# Tuning a nanobody against a bacterial acetyltransferase

The starting design is a 120-residue nanobody set against [ribosomal protein bS18]-alanine N-acetyltransferase from Betaproteobacteria. Nothing here is measured: every structure and every change in binding is a model's prediction.

Target: MSSVPSPIPQFEAAPPPVQKLYFYRMQATDISDVLAIENDVYPFPWTRGNFLDSINSGYETWILRDGSGALNGYFLLMPSVDDAHLLNITVHRDLQGQGIGLLLLDKAKAIAQERKLEAILLEVRPSNTRAEKIYRRYGFSRIGVRKGYYPAPNNQREDALVMKLAL

Starting binder: EVQLVESGGGLVQAGGSLRLSCAASGFTSSIDNAYWYRQAPGKEREWVAAIDKDGKIRYADSVKGRFTISRDNSKNTVYLQMNSLKPEDTAVYYCNVRNYESGDVVYNYWGQGTQVTVSS

The predicted pose of the binder on its target:
């Protein structure tokens, strides 16, 4: 019996040495690009109306594009009296694992600090262990649970972990 | 132009120490946010440590108490002191810098990596 040794798996090439990226305020004209990512990434995506309502309510709604104009990610931050709520933060599927989410968090944090807010709050699905780990490593800590907050398959509900970043 | 060059990797026995350096050249200002990542064979790249522009330091749970991130802004250099090394620390280590410029422009810089191999 002869066998040929399997080739050693090749690692993916290192990311490009530099990426130049641009933050913009989200406008209604960006929503089609945003929805393309939103619908690809989430089983229960936000609707066009949800994004429009956020813009029209005056929330901090931001997008991140590269030099070609391609949308890399976005977030929506709702400021209130003492804190801000990070309502949605999303990175293009093909760009996950490259630190783009941390760029979005850095911008959200800077906005909240400029507004002299005390904290950023968010909800995350317990099943989204990758996102929870990223938030914990960024400095968020768990402060509570909202029972049945999220929709889940088969008309079920999933709890939300509530996390807080002190500023 | 801006470059990040990692150095200080090598072969070391378990329990040993290495100090990684990430030299940044071509920056017109100091480093804002600096990170170390690593990628072991056949695995996704994972975050190891961070030092942000406010001076806040974070570590992955797997390296807490063993690794120390620091920086010297006069040299535009970021360091990772790695103590009590284990075979599972074997990986290519990458420096990552995220600098913000006026007009909401951000640069996300990556080095080419330095190999760390920890033998049992």
């Amino acid at each position: 019996m002869s066998s040929v040794p399997s080739p050693i798996p090749q690692f993916e090439a290192a990311p490009p040495p530099v990426q130049k990226l641009y933050f913009y305020r989200m406008q209604a004209t960006d929503i089609s690009d945003v929805l393309a990512i939103e619908n690809d990434v989430y089983p229960f995506p936000w609707t066009r109306g949800n994004f429009l309502d956020s813009i029209n309510s005056g929330y901090e709604t931001w997008i991140l594009r590269d030099g070609s104009g391609a949308l890399n990610g976005y977030f929506l931050l709702m400021p209130s009296v003492d804190d801000a709520h990070l309502l949605n933060i999303t990175v293009h599927r093909d760009l996950q694992g490259q630190g783009i989410g941390l760029l979005l968090l850095d911008k959200a944090k800077a906005i909240a600090q400029e507004r002299k807010l005390e904290a950023i709050l968010l909800e995350v699905r317990p099943s989204n262990t990758r996102a929870e780990k990223i938030y914990r490593r960024y400095g968020f800590s768990r402060i509570g649970v909202r029972k049945g907050y999220y929709p889940a398959p088969n008309n079920q509900r999933e709890d939300a972990l509530v996390m807080k970043l002190a500023l | 132009e801006v470059q990040l060059v990692e150095s200080g990797g090598g072969l070391v026995q378990a329990g040993g120490s290495l100090r990684l350096s990430c030299a940044a050249s071509g920056f017109t200002s100091s480093i804002d946010n600096a990170y170390w990542y690593r990628q072991a064979p056949g695995k996704e790249r994972e975050w190891v440590a961070a030092i942000d522009k406010d001076g806040k330091i974070r570590y992955a749970d797997s390296v807490k108490g063993r690794f120390t991130i620091s920086r010297d802004n006069s040299k535009n250099t970021v360091y990772l002191q790695m103590n009590s090394l284990k075979p599972e620390d074997t990986a290519v280590y990458y420096c990552n810098v995220r600098n913000y410029e006026s007009g909401d422009v951000v640069y996300n810089y990556w080095g080419q990596g330095t190999q760390v191999t920890v033998s049992s």

Numbering runs sequentially along each chain rather than by an antibody scheme.

The binder's CDR3 loop lies along a target strand, with Asp104, Val106 and Asn108 pairing backbone to backbone with target Phe23, Leu21 and Gln19. Framework Trp110 extends the pairing to target Pro17. Alongside, binder Asn33, Arg98 and Tyr100 meet the target helix bearing Leu102, Leu103 and Asp106. This design is the first baseline, and only a mutant that improves on the baseline replaces it.

## Y109D

Q: Is Y109D, in CDR3, an upgrade over the baseline for binding?

A: No, it's a predicted downgrade. Binder Tyr109 rests against target Val18, whereas the aspartate mutant cannot be placed reliably. A short, charged side chain is probably a poor partner for that hydrophobic valine.

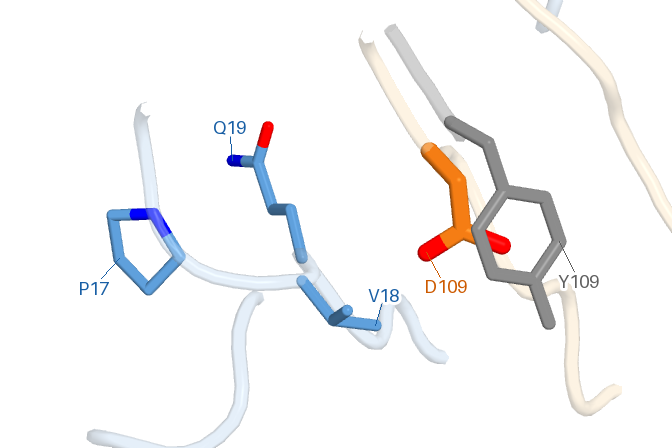
Y109D beside target Pro17, Val18 and Gln19, with the old side chain gray, the new one orange and target residues blue. The close-ups each come from a single predicted structure, whose polar contacts are dashed; the text follows the consensus of the predictions, so the two can differ.

## D52G

Q: Give me a call on D52G, in CDR2: keep, cut, or indifferent?

A: Indifferent; predicted binding is flat. Binder Asp52 forms a salt bridge with target Lys109, and glycine makes no lasting contact, suggesting that this charge pair contributes little.

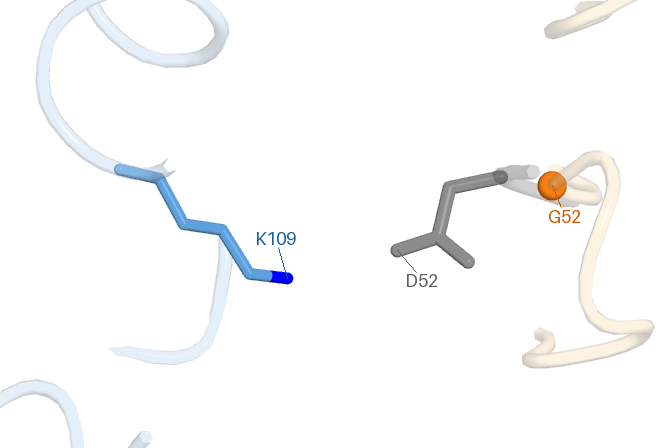
D52G with target Lys109.

## V105D

Q: How does the CDR3 mutant V105D stack up against the baseline on binding?

A: Behind it, by prediction. Binder Val105 lies against target Lys20 and Tyr22. Aspartate might seem a match for the lysine, but no dependable arrangement emerges. Valine's compact, nonpolar shape and preference for strands may matter more.

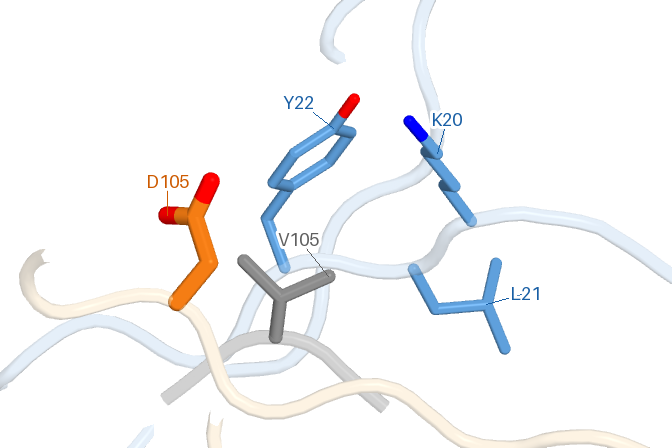
V105D with target Lys20, Leu21 and Tyr22.

## V105Y

Q: Is V105Y an upgrade at the same position?

A: No, it's a computed downgrade. Tyrosine offers more surface to target Lys20 and Tyr22, yet the binder's placement again becomes uncertain. The site seems to prefer valine's shape to either charge or bulk.

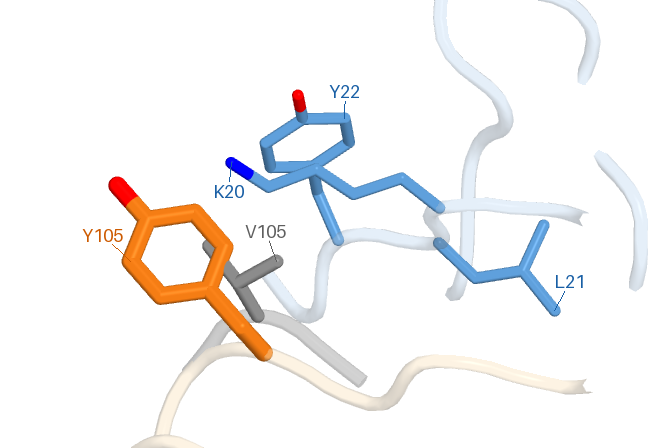
V105Y with target Lys20, Leu21 and Tyr22.

## N108T

Q: What's the call on N108T, in CDR3: keep, cut, or indifferent?

A: Keep; predicted binding improves greatly, and this becomes the baseline. Threonine preserves the backbone pairing with target Gln19 but gives up asparagine's other hydrogen bonds, to Gln19 and the backbone of target Gln98.

Elsewhere, binder Glu46 and Glu101 gain salt bridges to target Arg137 and Lys20, respectively. Binder Arg98 leaves target Gly99, and binder Tyr100 loses its hydrogen bond to target Asp106. A compact hydroxyl side chain may let the interface settle better than the amide does.

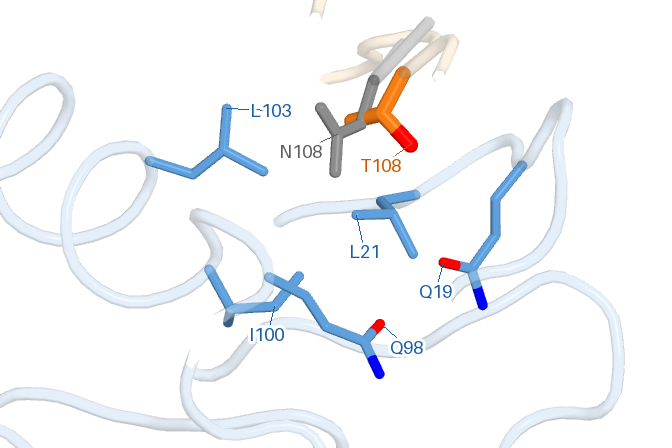
N108T with target Gln19, Leu21, Gln98, Ile100 and Leu103.

## S102T

Q: How does the CDR3 mutant S102T compare with the baseline?

A: Roughly level in modelled binding. Neither serine nor threonine holds a contact with the target, so the added methyl group probably has nothing to act on.

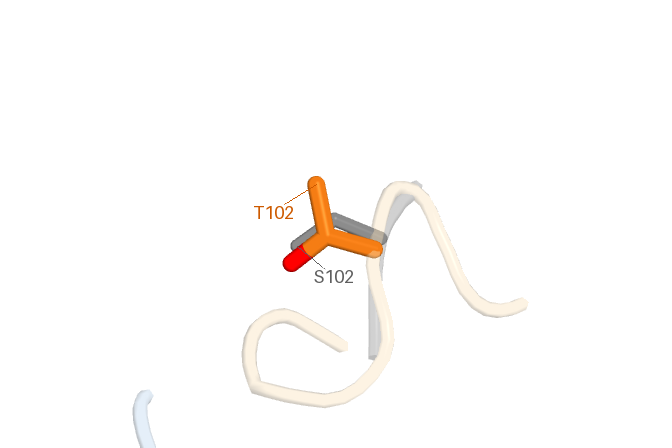
S102T, with no target residue near enough to draw.

## Y100F

Q: Is Y100F, in CDR3, an upgrade over the baseline?

A: No, it's a predicted downgrade. Binder Tyr100 now only grazes target Leu103 and Asp106. Phenylalanine, lacking the hydroxyl, settles against target Phe23 and Leu103, while binder Arg98 returns to target Gly99. These added contacts do not explain the decline.

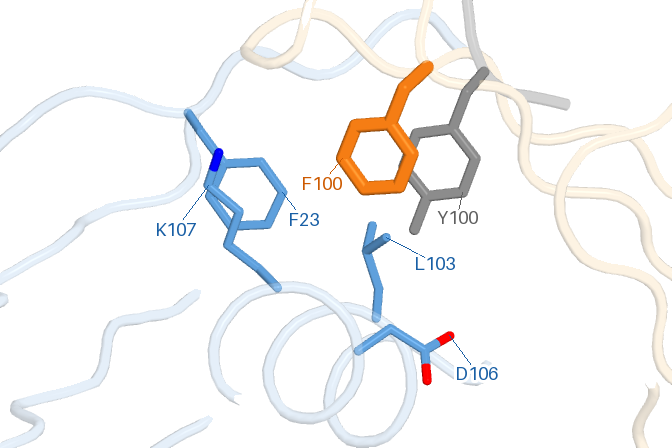
Y100F with target Phe23, Leu103, Asp106 and Lys107.

## G103P

Q: Give me a call on G103P, in CDR3: keep, cut, or indifferent?

A: Keep; computed binding improves greatly, and G103P joins N108T in the baseline. Glycine and proline both make a backbone hydrogen bond to target Lys107, so contacts alone give no reason. Replacing flexible glycine may steady the loop just before it pairs with the target strand.

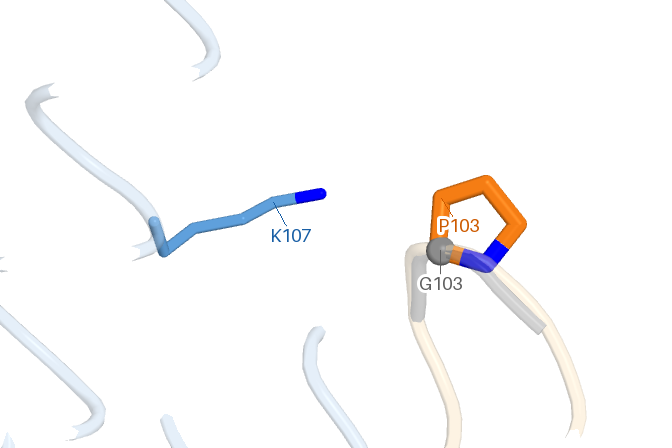
G103P with target Lys107.

## R98N

Q: How does R98N, at the start of CDR3, stack up against the baseline?

A: Ahead of it in predicted binding, so the substitution is carried forward. Binder Arg98 touches target Leu102 and Leu103 and forms a salt bridge with Asp106. Asparagine retains only the Leu103 contact, while binder Arg58 comes to rest on target Tyr138. Fitting a long, charged side chain beside the leucines may cost more than its salt bridge repays.

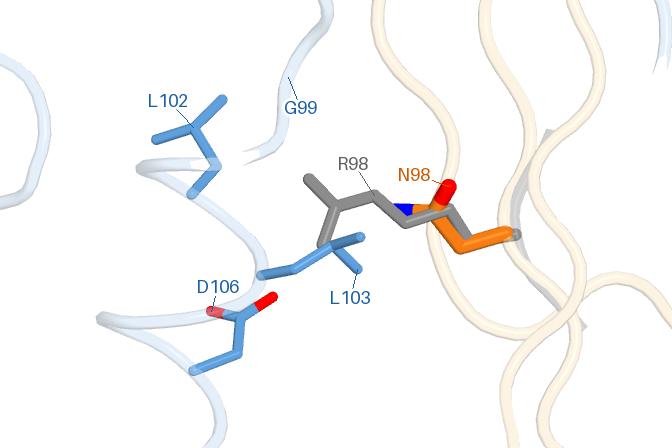
R98N with target Gly99, Leu102, Leu103 and Asp106.

## Y100W

Q: Is Y100W an upgrade over the baseline?

A: No, it's predicted to be a sideways move. Tryptophan trades tyrosine's glancing contact with target Leu103 and Asp106 for packing against Phe23. Binder Thr108 gains packing with target Gln19, and binder Trp110 hydrogen-bonds to the backbone of target Gln98. However, binder Asp104 stops packing against Phe23, so gains and losses may cancel.

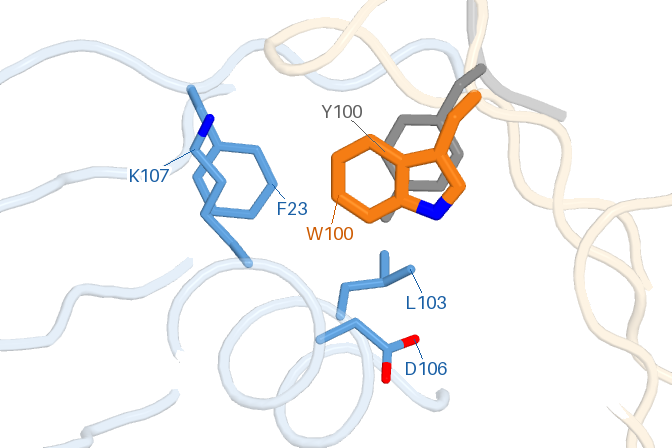
Y100W with target Phe23, Leu103, Asp106 and Lys107.

## Y107A

Q: Keep, cut, or indifferent on Y107A, in CDR3?

A: Indifferent; modelled binding is flat. Binder Tyr107 lies against target Lys20 and hydrogen-bonds to it, whereas alanine merely brushes Gln19 and Lys20. Binder Val105 also loses its packing with that lysine, but binder Glu101 moves against it, perhaps making the ring dispensable.

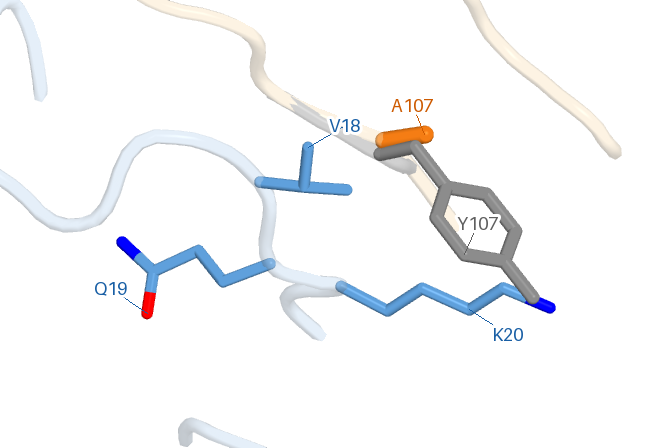
Y107A with target Val18, Gln19 and Lys20.

## V106I

Q: Where does the CDR3 mutant V106I stand against the baseline?

A: Roughly level, by prediction. The backbone pairing with target Leu21 holds, while packing shifts from target Leu21 and Leu103 to Phe23 and Leu103. Binder Gln39 gains a hydrogen bond to target Glu12, but binder Asp61 and Pro103 lose their links to target Arg136 and Lys107. An extra carbon appears tolerable.

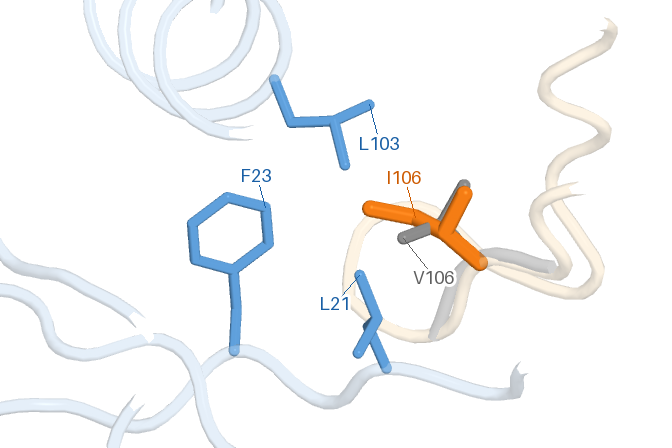
V106I with target Leu21, Phe23 and Leu103.

## P103N

Q: Is P103N an upgrade over the baseline?

A: No, it's a computed sideways move, so proline stays. The backbone hydrogen bond to target Lys107 persists. Binder Arg58 shifts from target Tyr138 to Arg137, and binder Asp104 loses its packing with target Phe23. The earlier gain here may owe more to removing glycine than to proline's ring.

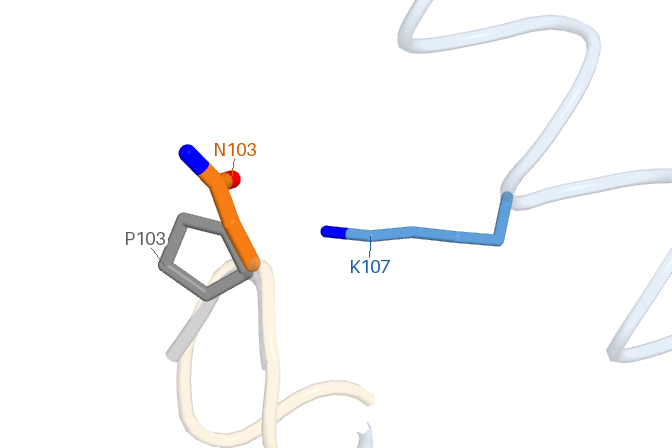
P103N with target Lys107.

## V106Y

Q: Give me a call on V106Y: keep, cut, or indifferent?

A: Cut; predicted binding worsens sharply. Like isoleucine, tyrosine keeps the backbone pairing and moves its packing from target Leu21 to Phe23, still touching Leu103. Binder Asp104 loses its packing with Phe23. Such similar contacts hardly explain the drop, but a large ring with a polar tip may fit badly between the target's strand and helix.

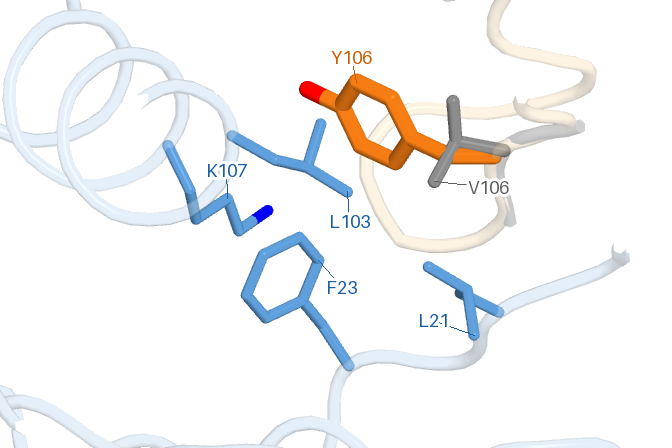
V106Y with target Leu21, Phe23, Leu103 and Lys107.

## T108S

Q: How does the T108S mutant stack up against the baseline?

A: Roughly level in expected binding. Serine keeps the same backbone pairing with target Gln19, suggesting that threonine's methyl group matters little.

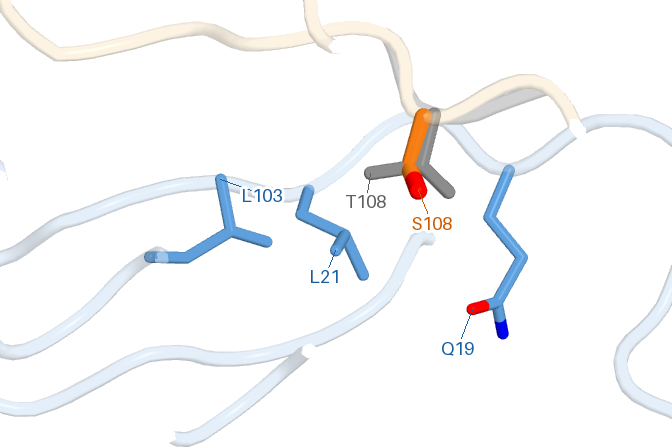
T108S with target Gln19, Leu21 and Leu103.

## The design with R98N, G103P and N108T

The best design carries R98N, G103P and N108T. It is predicted to bind far better than the start, and its interface is modelled with confidence.

Final binder: EVQLVESGGGLVQAGGSLRLSCAASGFTSSIDNAYWYRQAPGKEREWVAAIDKDGKIRYADSVKGRFTISRDNSKNTVYLQMNSLKPEDTAVYYCNVNNYESPDVVYTYWGQGTQVTVSS

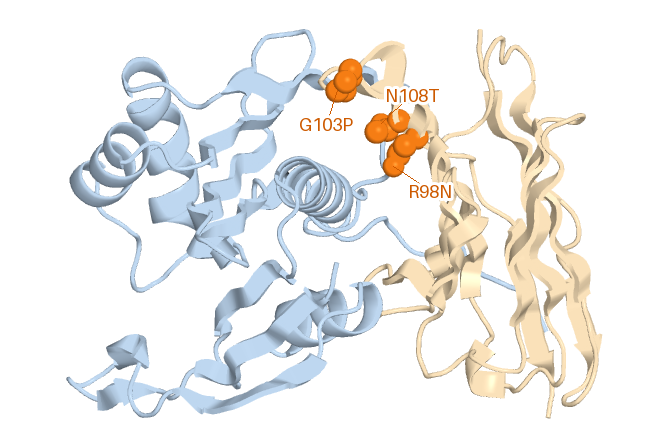
The whole final complex, with the target pale blue, the binder pale orange and the substituted side chains as orange spheres.

## What this target wants

The predictions favor a binder whose backbone, at positions 104, 106, 108 and 110, pairs with the target from Phe23 to Pro17. Along that stretch they favor valine at binder position 105, valine or isoleucine at 106, a small hydroxyl side chain at 108, and Tyr109 against target Val18. Nearby, they prefer proline or asparagine to glycine at binder position 103, asparagine to arginine at 98, and tyrosine or tryptophan at 100.

Around this core, binder Asn33 and Tyr35 hydrogen-bond to target Asp106, and binder Trp47 covers target Leu102 and Arg137. Acidic framework residues meet target Arg130, Arg136 and Arg137, though no substitution tests these surrounding contacts. Binder positions 52, 102 and 107 tolerate the changes tried.

The predictions argue against aspartate at binder positions 105 or 109, phenylalanine at 100, and tyrosine at 105 or, above all, 106.